# Minibinder substitutions against ferrous iron transport protein A

A methionine projects from a helix beside an exposed strand edge on bacterial ferrous iron transport protein A, marking the site for this 94-residue minibinder. All structures and binding effects described here come from computation rather than measurement.

Target sequence: MENEAGEKRMPLTRLPEKKRAKVVEITGGAHLRDKLMGMGVYAGRELLKLSCIGLRGPVVVKTGRSVVAIGYGMAGKITVEAL

Starting binder: QFDLNPKGLPPNLTAKKLLRTLRPQVSTFEKDEGAEKMSEKSFELLYRKVVEAFAKHPGKDFVFFISYDKKNEEYVVIILFFDDGTASFTINPQ

Predicted structure:
Amino acid sequence: MENEAGEKRMPLTRLPEKKRAKVVEITGGAHLRDKLMGMGVYAGRELLKLSCIGLRGPVVVKTGRSVVAIGYGMAGKITVEAL
Amino acid sequence: QFDLNPKGLPPNLTAKKLLRTLRPQVSTFEKDEGAEKMSEKSFELLYRKVVEAFAKHPGKDFVFFISYDKKNEEYVVIILFFDDGTASFTINPQ
């Protein structure tokens, strides 16, 4: 049984490579949220973090059948829950 | 310019850094989706189009999407910029 002692929710920028997570929240407004939804990034969606370039480069994820690279600033606005 | 990470990177360097990271991931479409391997010419075209898009949105953060459209046999690329700008295009793998 999980408890709240561990950090499960974090910005996508902090998610380890090759870790699966579920998107919890996207901040930055409804227009941006809608566009990300069309790219397969939305609350409740499972994603796999594939790689990033250093500590502050683009974050690359796989969402279903698509590869999505998300700039560092935007990736920090995507809260995920590690699985 | 030693760390090509943050805002203000030149468009060609930003595109180069991004696509070096993405290229192995794009190649997985060959096995996962039956995609035709992207030729060197097509990858160079992808690079040029990404540079053009980044140049129009200097300093803006972005989301870059690539997928393979099996029905049309081409890669679909979409770039969403934080300023609500969007670039989209397709790349024929040959």

That methionine is target Met39. The binder's first strand pairs with target Val67, Ala69 and Gly71, its second strand reaches Met39, and its first helix lies across target Ile53 and Val60. Each mutant is made from, and compared with, the incumbent, the best design so far. Substituted positions always belong to the binder.

## 1. Positions 18 and 63

This mutant has phenylalanine in place of Leu18, a helix residue grazing target Ile53 and Ala69, and leucine in place of Val63, a strand residue against target Leu36, Met39 and Ile70. Predicted affinity falls sharply. No reliable complex emerges; either larger side chain might crowd the interface, but their effects cannot be separated.

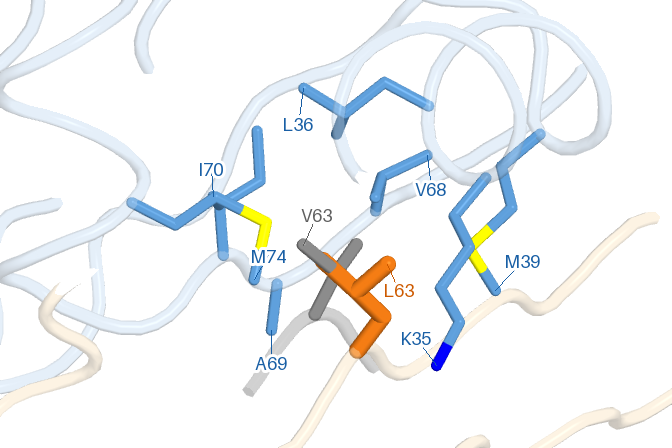
Leucine in place of Val63 near target Leu36, Met39 and Ile70, with the old side chain gray, the new orange and target residues blue. Each close-up shows one of several predicted models, with close polar atoms joined by dashes; the text counts only contacts that most of the models share.

## 2. Position 18

Tryptophan in place of Leu18 enlarges the side chain that skims target Ile53 and Ala69. The mutant is expected to be a weaker binder. The ring meets target Ile53 and Pro58, but binder Leu22 leaves target Val60, and binder Gln25 shifts from target Leu50 to Val60. The bulk may unsettle neighbouring helix contacts.

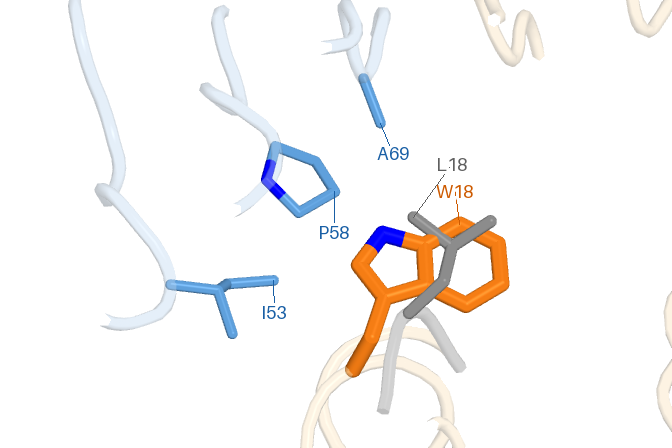
Tryptophan in place of Leu18, with target Ile53, Pro58 and Ala69.

## 3. Positions 32 and 66

Isoleucine goes in place of Asp32, the helix's salt-bridge partner for target Lys62, and glutamine in place of Ile66, which meets target Val67 through backbone pairing and packing. Predicted affinity falls steeply, and the binder's placement becomes uncertain. Losing the charge pair, making the strand more polar, or both could be responsible.

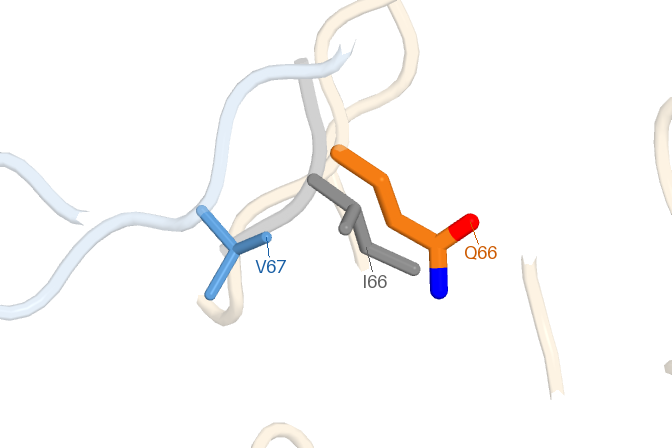
Glutamine in place of Ile66, beside target Val67.

## 4. Position 22

Tryptophan in place of Leu22 alters a helix residue resting on target Val60 and Ala69. A much weaker binder is expected. There is no dependable model of the new contacts, though the ring plausibly needs more room than leucine leaves.

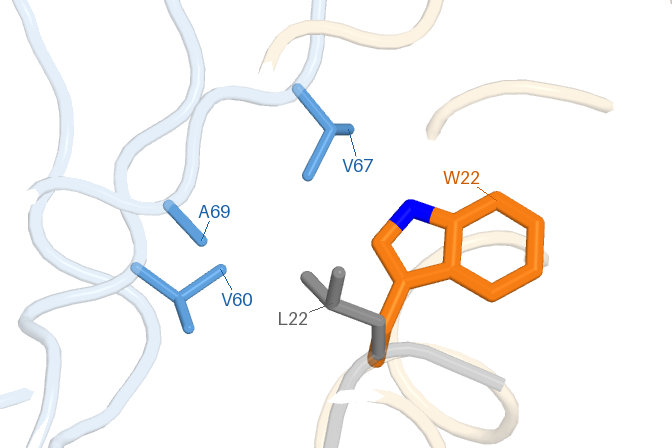
Tryptophan in place of Leu22, with target Val60, Val67 and Ala69.

## 5. Position 61

Leucine stands in place of Asp61, a loop residue that touches target Gly71 and hydrogen-bonds to the backbone of target Gly73 and Met74. Predicted affinity falls a long way, with no trustworthy bound arrangement. Leucine's side chain cannot accept hydrogen bonds, so an anchor is probably lost.

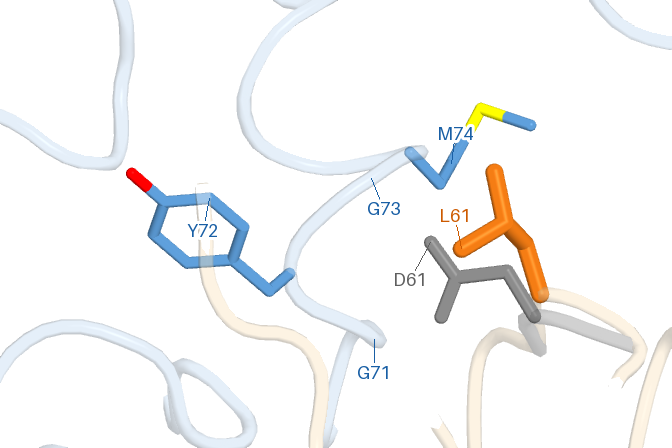
Leucine in place of Asp61, overlaid on the earlier pose beside target Gly71, Gly73 and Met74.

## 6. Position 65

Lysine in place of Phe65 changes a first-strand residue lying against target Met39 and Ser66. Predicted affinity rises greatly, and this mutant replaces the starting design as incumbent. Lysine keeps both contacts and adds target Val68. Its flexible hydrocarbon stem may fit better than a rigid ring; no salt bridge appears.

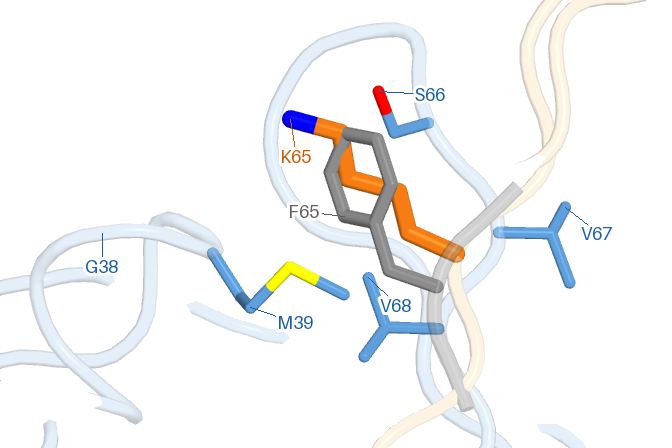
Lysine in place of Phe65, with target Met39, Ser66 and Val68.

## 7. Position 64

Next comes isoleucine in place of Phe64, whose backbone pairs with target Ala69. The mutant is expected to be a stronger binder, so Ile64 is carried forward with Lys65. The pairing persists, binder Leu18 and Phe62 settle against target Ile53 and Pro58 respectively, and binder Ser67 parts from target Ser66. Isoleucine's preference for strands may help seat the binder.

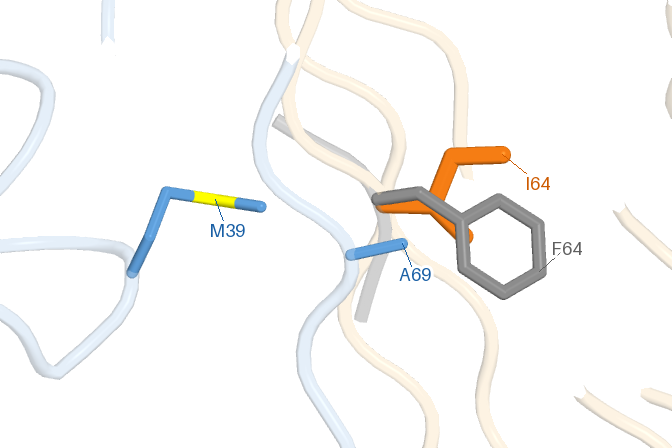
Isoleucine in place of Phe64, with target Met39 and Ala69.

## 8. Positions 65 and 78

Alanine in place of Lys65, which touches target Met39, Ser66 and Val68, accompanies aspartate in place of Ile78, a second-strand contact for Met39. Predicted affinity falls heavily. Ala65 no longer reaches target Ser66, Asp78 only brushes the methionine, and binder Phe82 loses target Leu32. A charge beside methionine is probably costly, although shortening residue 65 may also matter.

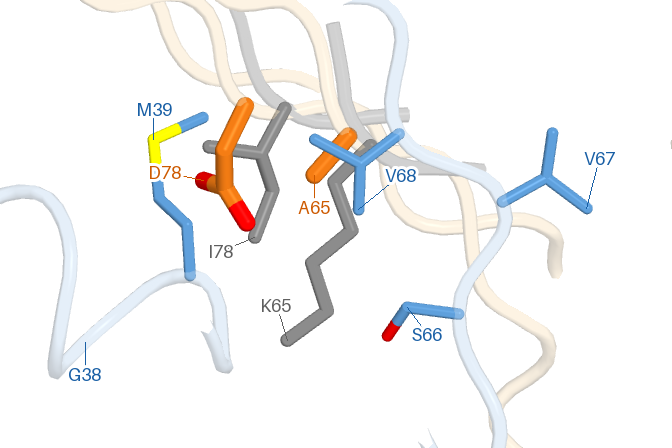
Alanine in place of Lys65 and aspartate in place of Ile78, with target Met39, Ser66 and Val68.

## 9. Position 3

Serine in place of Asp3 affects a loop residue without a lasting target contact. Predicted affinity is essentially unchanged, and the incumbent stays. Serine grazes target Arg56 and binder Ile64 leans on target Ala69, apparently to little effect.

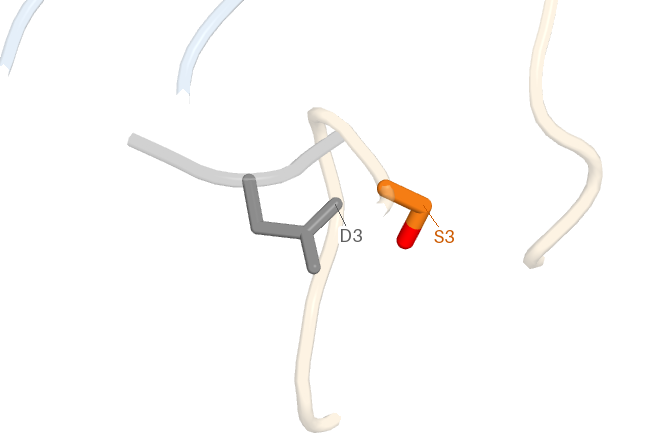
Serine in place of Asp3, with the old binder overlaid on the new pose and no target residue near enough to draw.

## 10. Positions 61 and 80

This mutant has tyrosine in place of both Asp61, the hydrogen-bond partner of target Gly73 and Met74, and Leu80, which lies against target Lys35 and Met39 from the second strand. It is expected to be a far weaker binder. Tyr61 touches target Met74 without the hydrogen bonds, and Tyr80 keeps only target Lys35. The lost bonds are a likely cause, consistent with mutant 5, but Tyr80 may contribute.

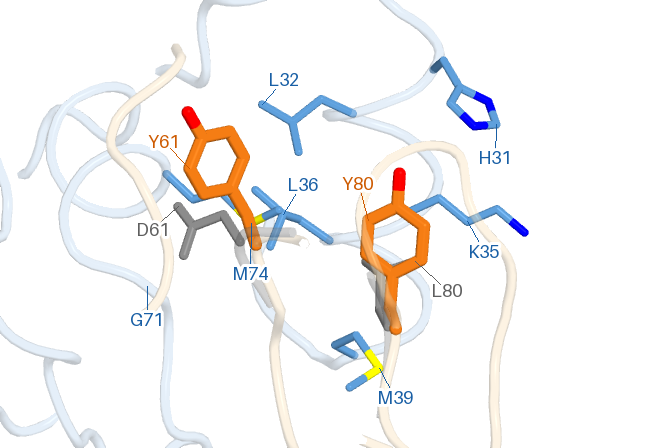
Tyrosine in place of Asp61 and Leu80, with target Lys35, Met39 and Met74.

## 11. Positions 18 and 64

Isoleucine goes in place of Leu18, now against target Ile53 and Pro58, and lysine in place of Ile64, the backbone partner of target Ala69. Predicted affinity falls markedly, leaving no credible complex to inspect. A beta-branched residue may disturb the helix, or a charge may disrupt packing around the strand.

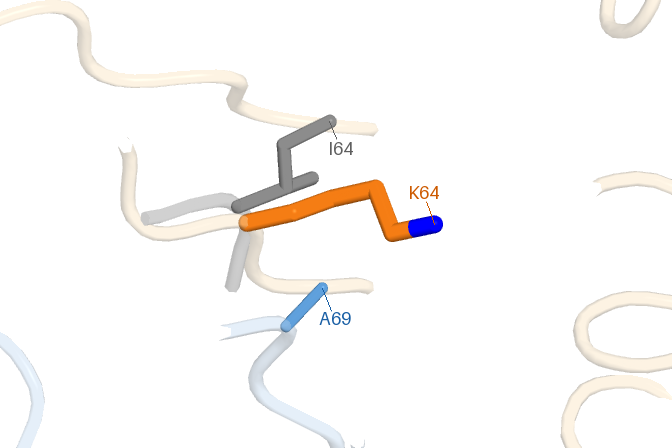
Lysine in place of Ile64, beside target Ala69.

## 12. Position 4

Alanine in place of Leu4 trims a loop residue with no regular partner on the target. Predicted affinity holds roughly level, and the substitution is not kept. Alanine finds no partner either, suggesting that this side chain contributes little.

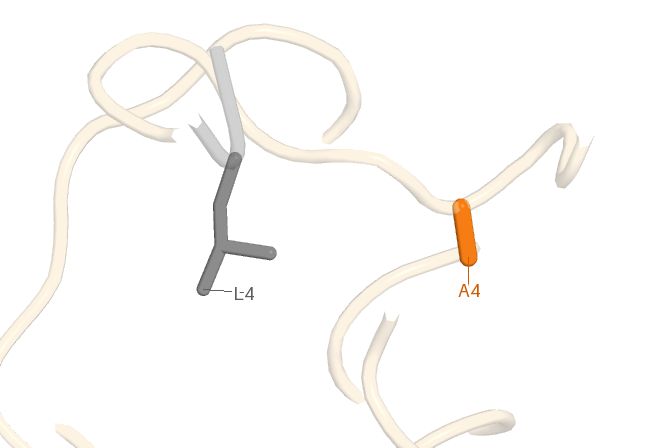
Alanine in place of Leu4, with the old binder overlaid on the new pose and no target residue within drawing range.

## 13. Position 1

Glutamate in place of Gln1 adds an acid at a terminus that does not consistently reach the target. Expected binding is about the same, so the incumbent remains. Glutamate also stays free, which probably explains the result, although binder Ile64 gains packing against target Ala69.

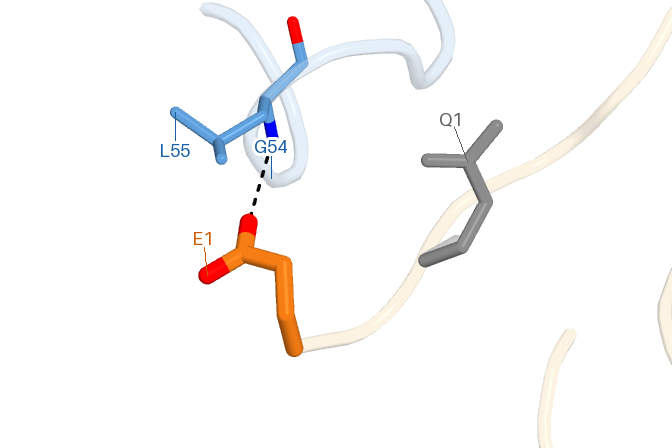
Glutamate in place of Gln1, with target Gly54 and Leu55 and the old binder overlaid on the new pose.

## 14. Position 21

Tyrosine in place of Thr21 enlarges a helix contact with target Ile53. Predicted affinity hardly moves, and threonine is retained. Tyrosine still meets Ile53 while binder Leu18 loses it, and the first strand adds contacts with target Ser66, Ala69 and Met74. These changes may offset one another.

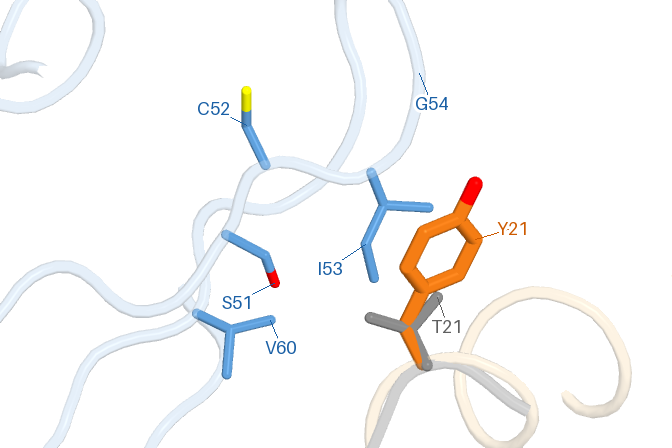
Tyrosine in place of Thr21, with target Ile53, Gly54 and Val60.

## 15. Position 63

Tyrosine stands in place of Val63, which in the incumbent touches target Met39 and Ile70. The mutant is expected to be a much weaker binder. Yet tyrosine adds target Leu36, Val41 and Val68 and hydrogen-bonds to the Met39 backbone, so the contacts alone do not explain the result. Overfilling a small pocket is one possibility, also compatible with mutant 1.

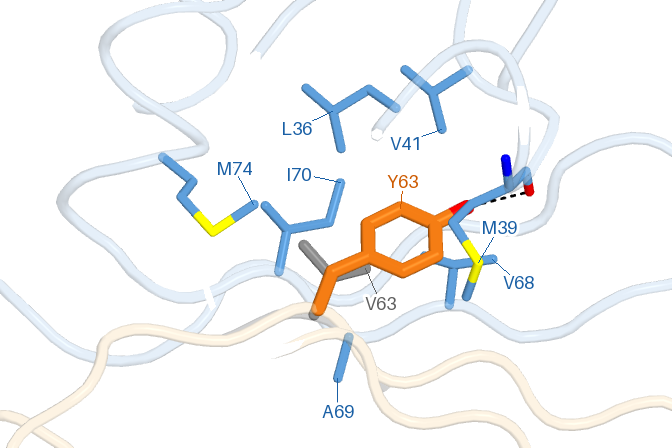
Tyrosine in place of Val63, among target Leu36, Met39, Val41, Val68 and Ile70.

## 16. Positions 4 and 24

Glycine in place of Leu4, in the loop, comes with leucine in place of Pro24, in the helix; neither old residue maintains a target contact. Predicted affinity rises, and both substitutions are kept. Gly4 stays unengaged, while Leu24 meets target Val60. Binder Asn12, Leu13 and Lys17 reach target Arg56, Pro58 and Gly54 respectively, as binder Leu18 and Thr21 lose their packing. Replacing proline may regularize and reseat the helix, but neither substitution is tested alone.

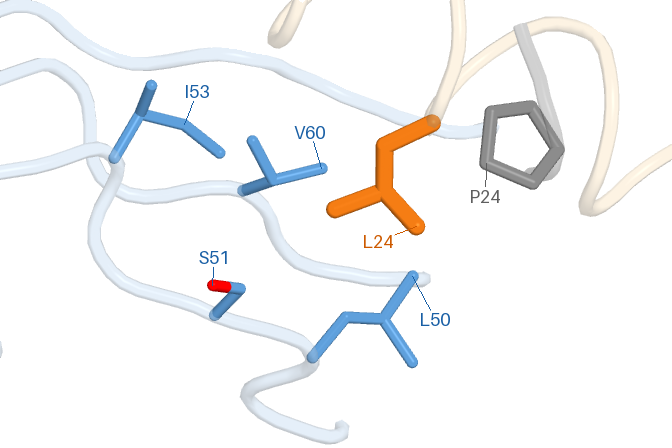
Leucine in place of Pro24, with target Leu50, Ile53 and Val60.

## The best design and what the target wants

Mutant 16 is the best overall. It carries Gly4, Leu24, Ile64 and Lys65, and is expected to be a far stronger binder than the start, with a confidently modelled interface.

Final binder: QFDGNPKGLPPNLTAKKLLRTLRLQVSTFEKDEGAEKMSEKSFELLYRKVVEAFAKHPGKDFVIKISYDKKNEEYVVIILFFDDGTASFTINPQ

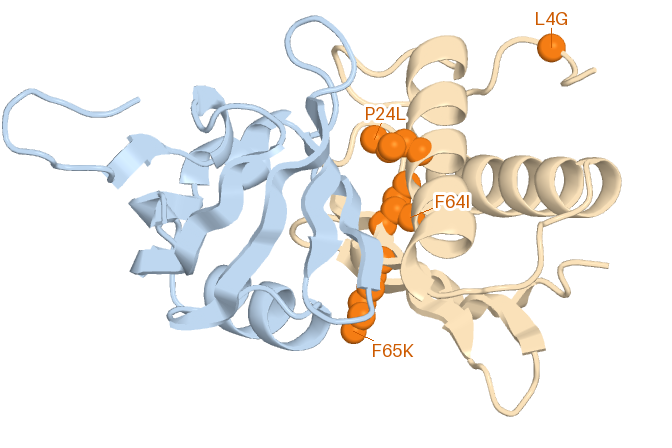
The whole final complex, with the target pale blue, the binder pale orange and side chains that differ from the start as orange spheres.

The predictions favor a binder strand whose positions 62, 64 and 66 pair with the backbone of target Gly71, Ala69 and Val67, with isoleucine preferred to phenylalanine at 64. Just before that strand, they favor aspartate at 61, hydrogen-bonded to target Gly73 and Met74. Around target Met39, the preferred binder residues are a compact valine at 63, a long, flexible lysine at 65 and, less certainly, aliphatic side chains at 78 and 80. On the helix, the best model sets binder Leu24 against target Val60.

The clearest things to avoid are tryptophan at binder position 18 or 22, tyrosine at 63 and loss of the Asp61 hydrogen bonds. Polar or charged residues at 64, 66 and 78 also look unfavorable, though each appears only alongside another substitution.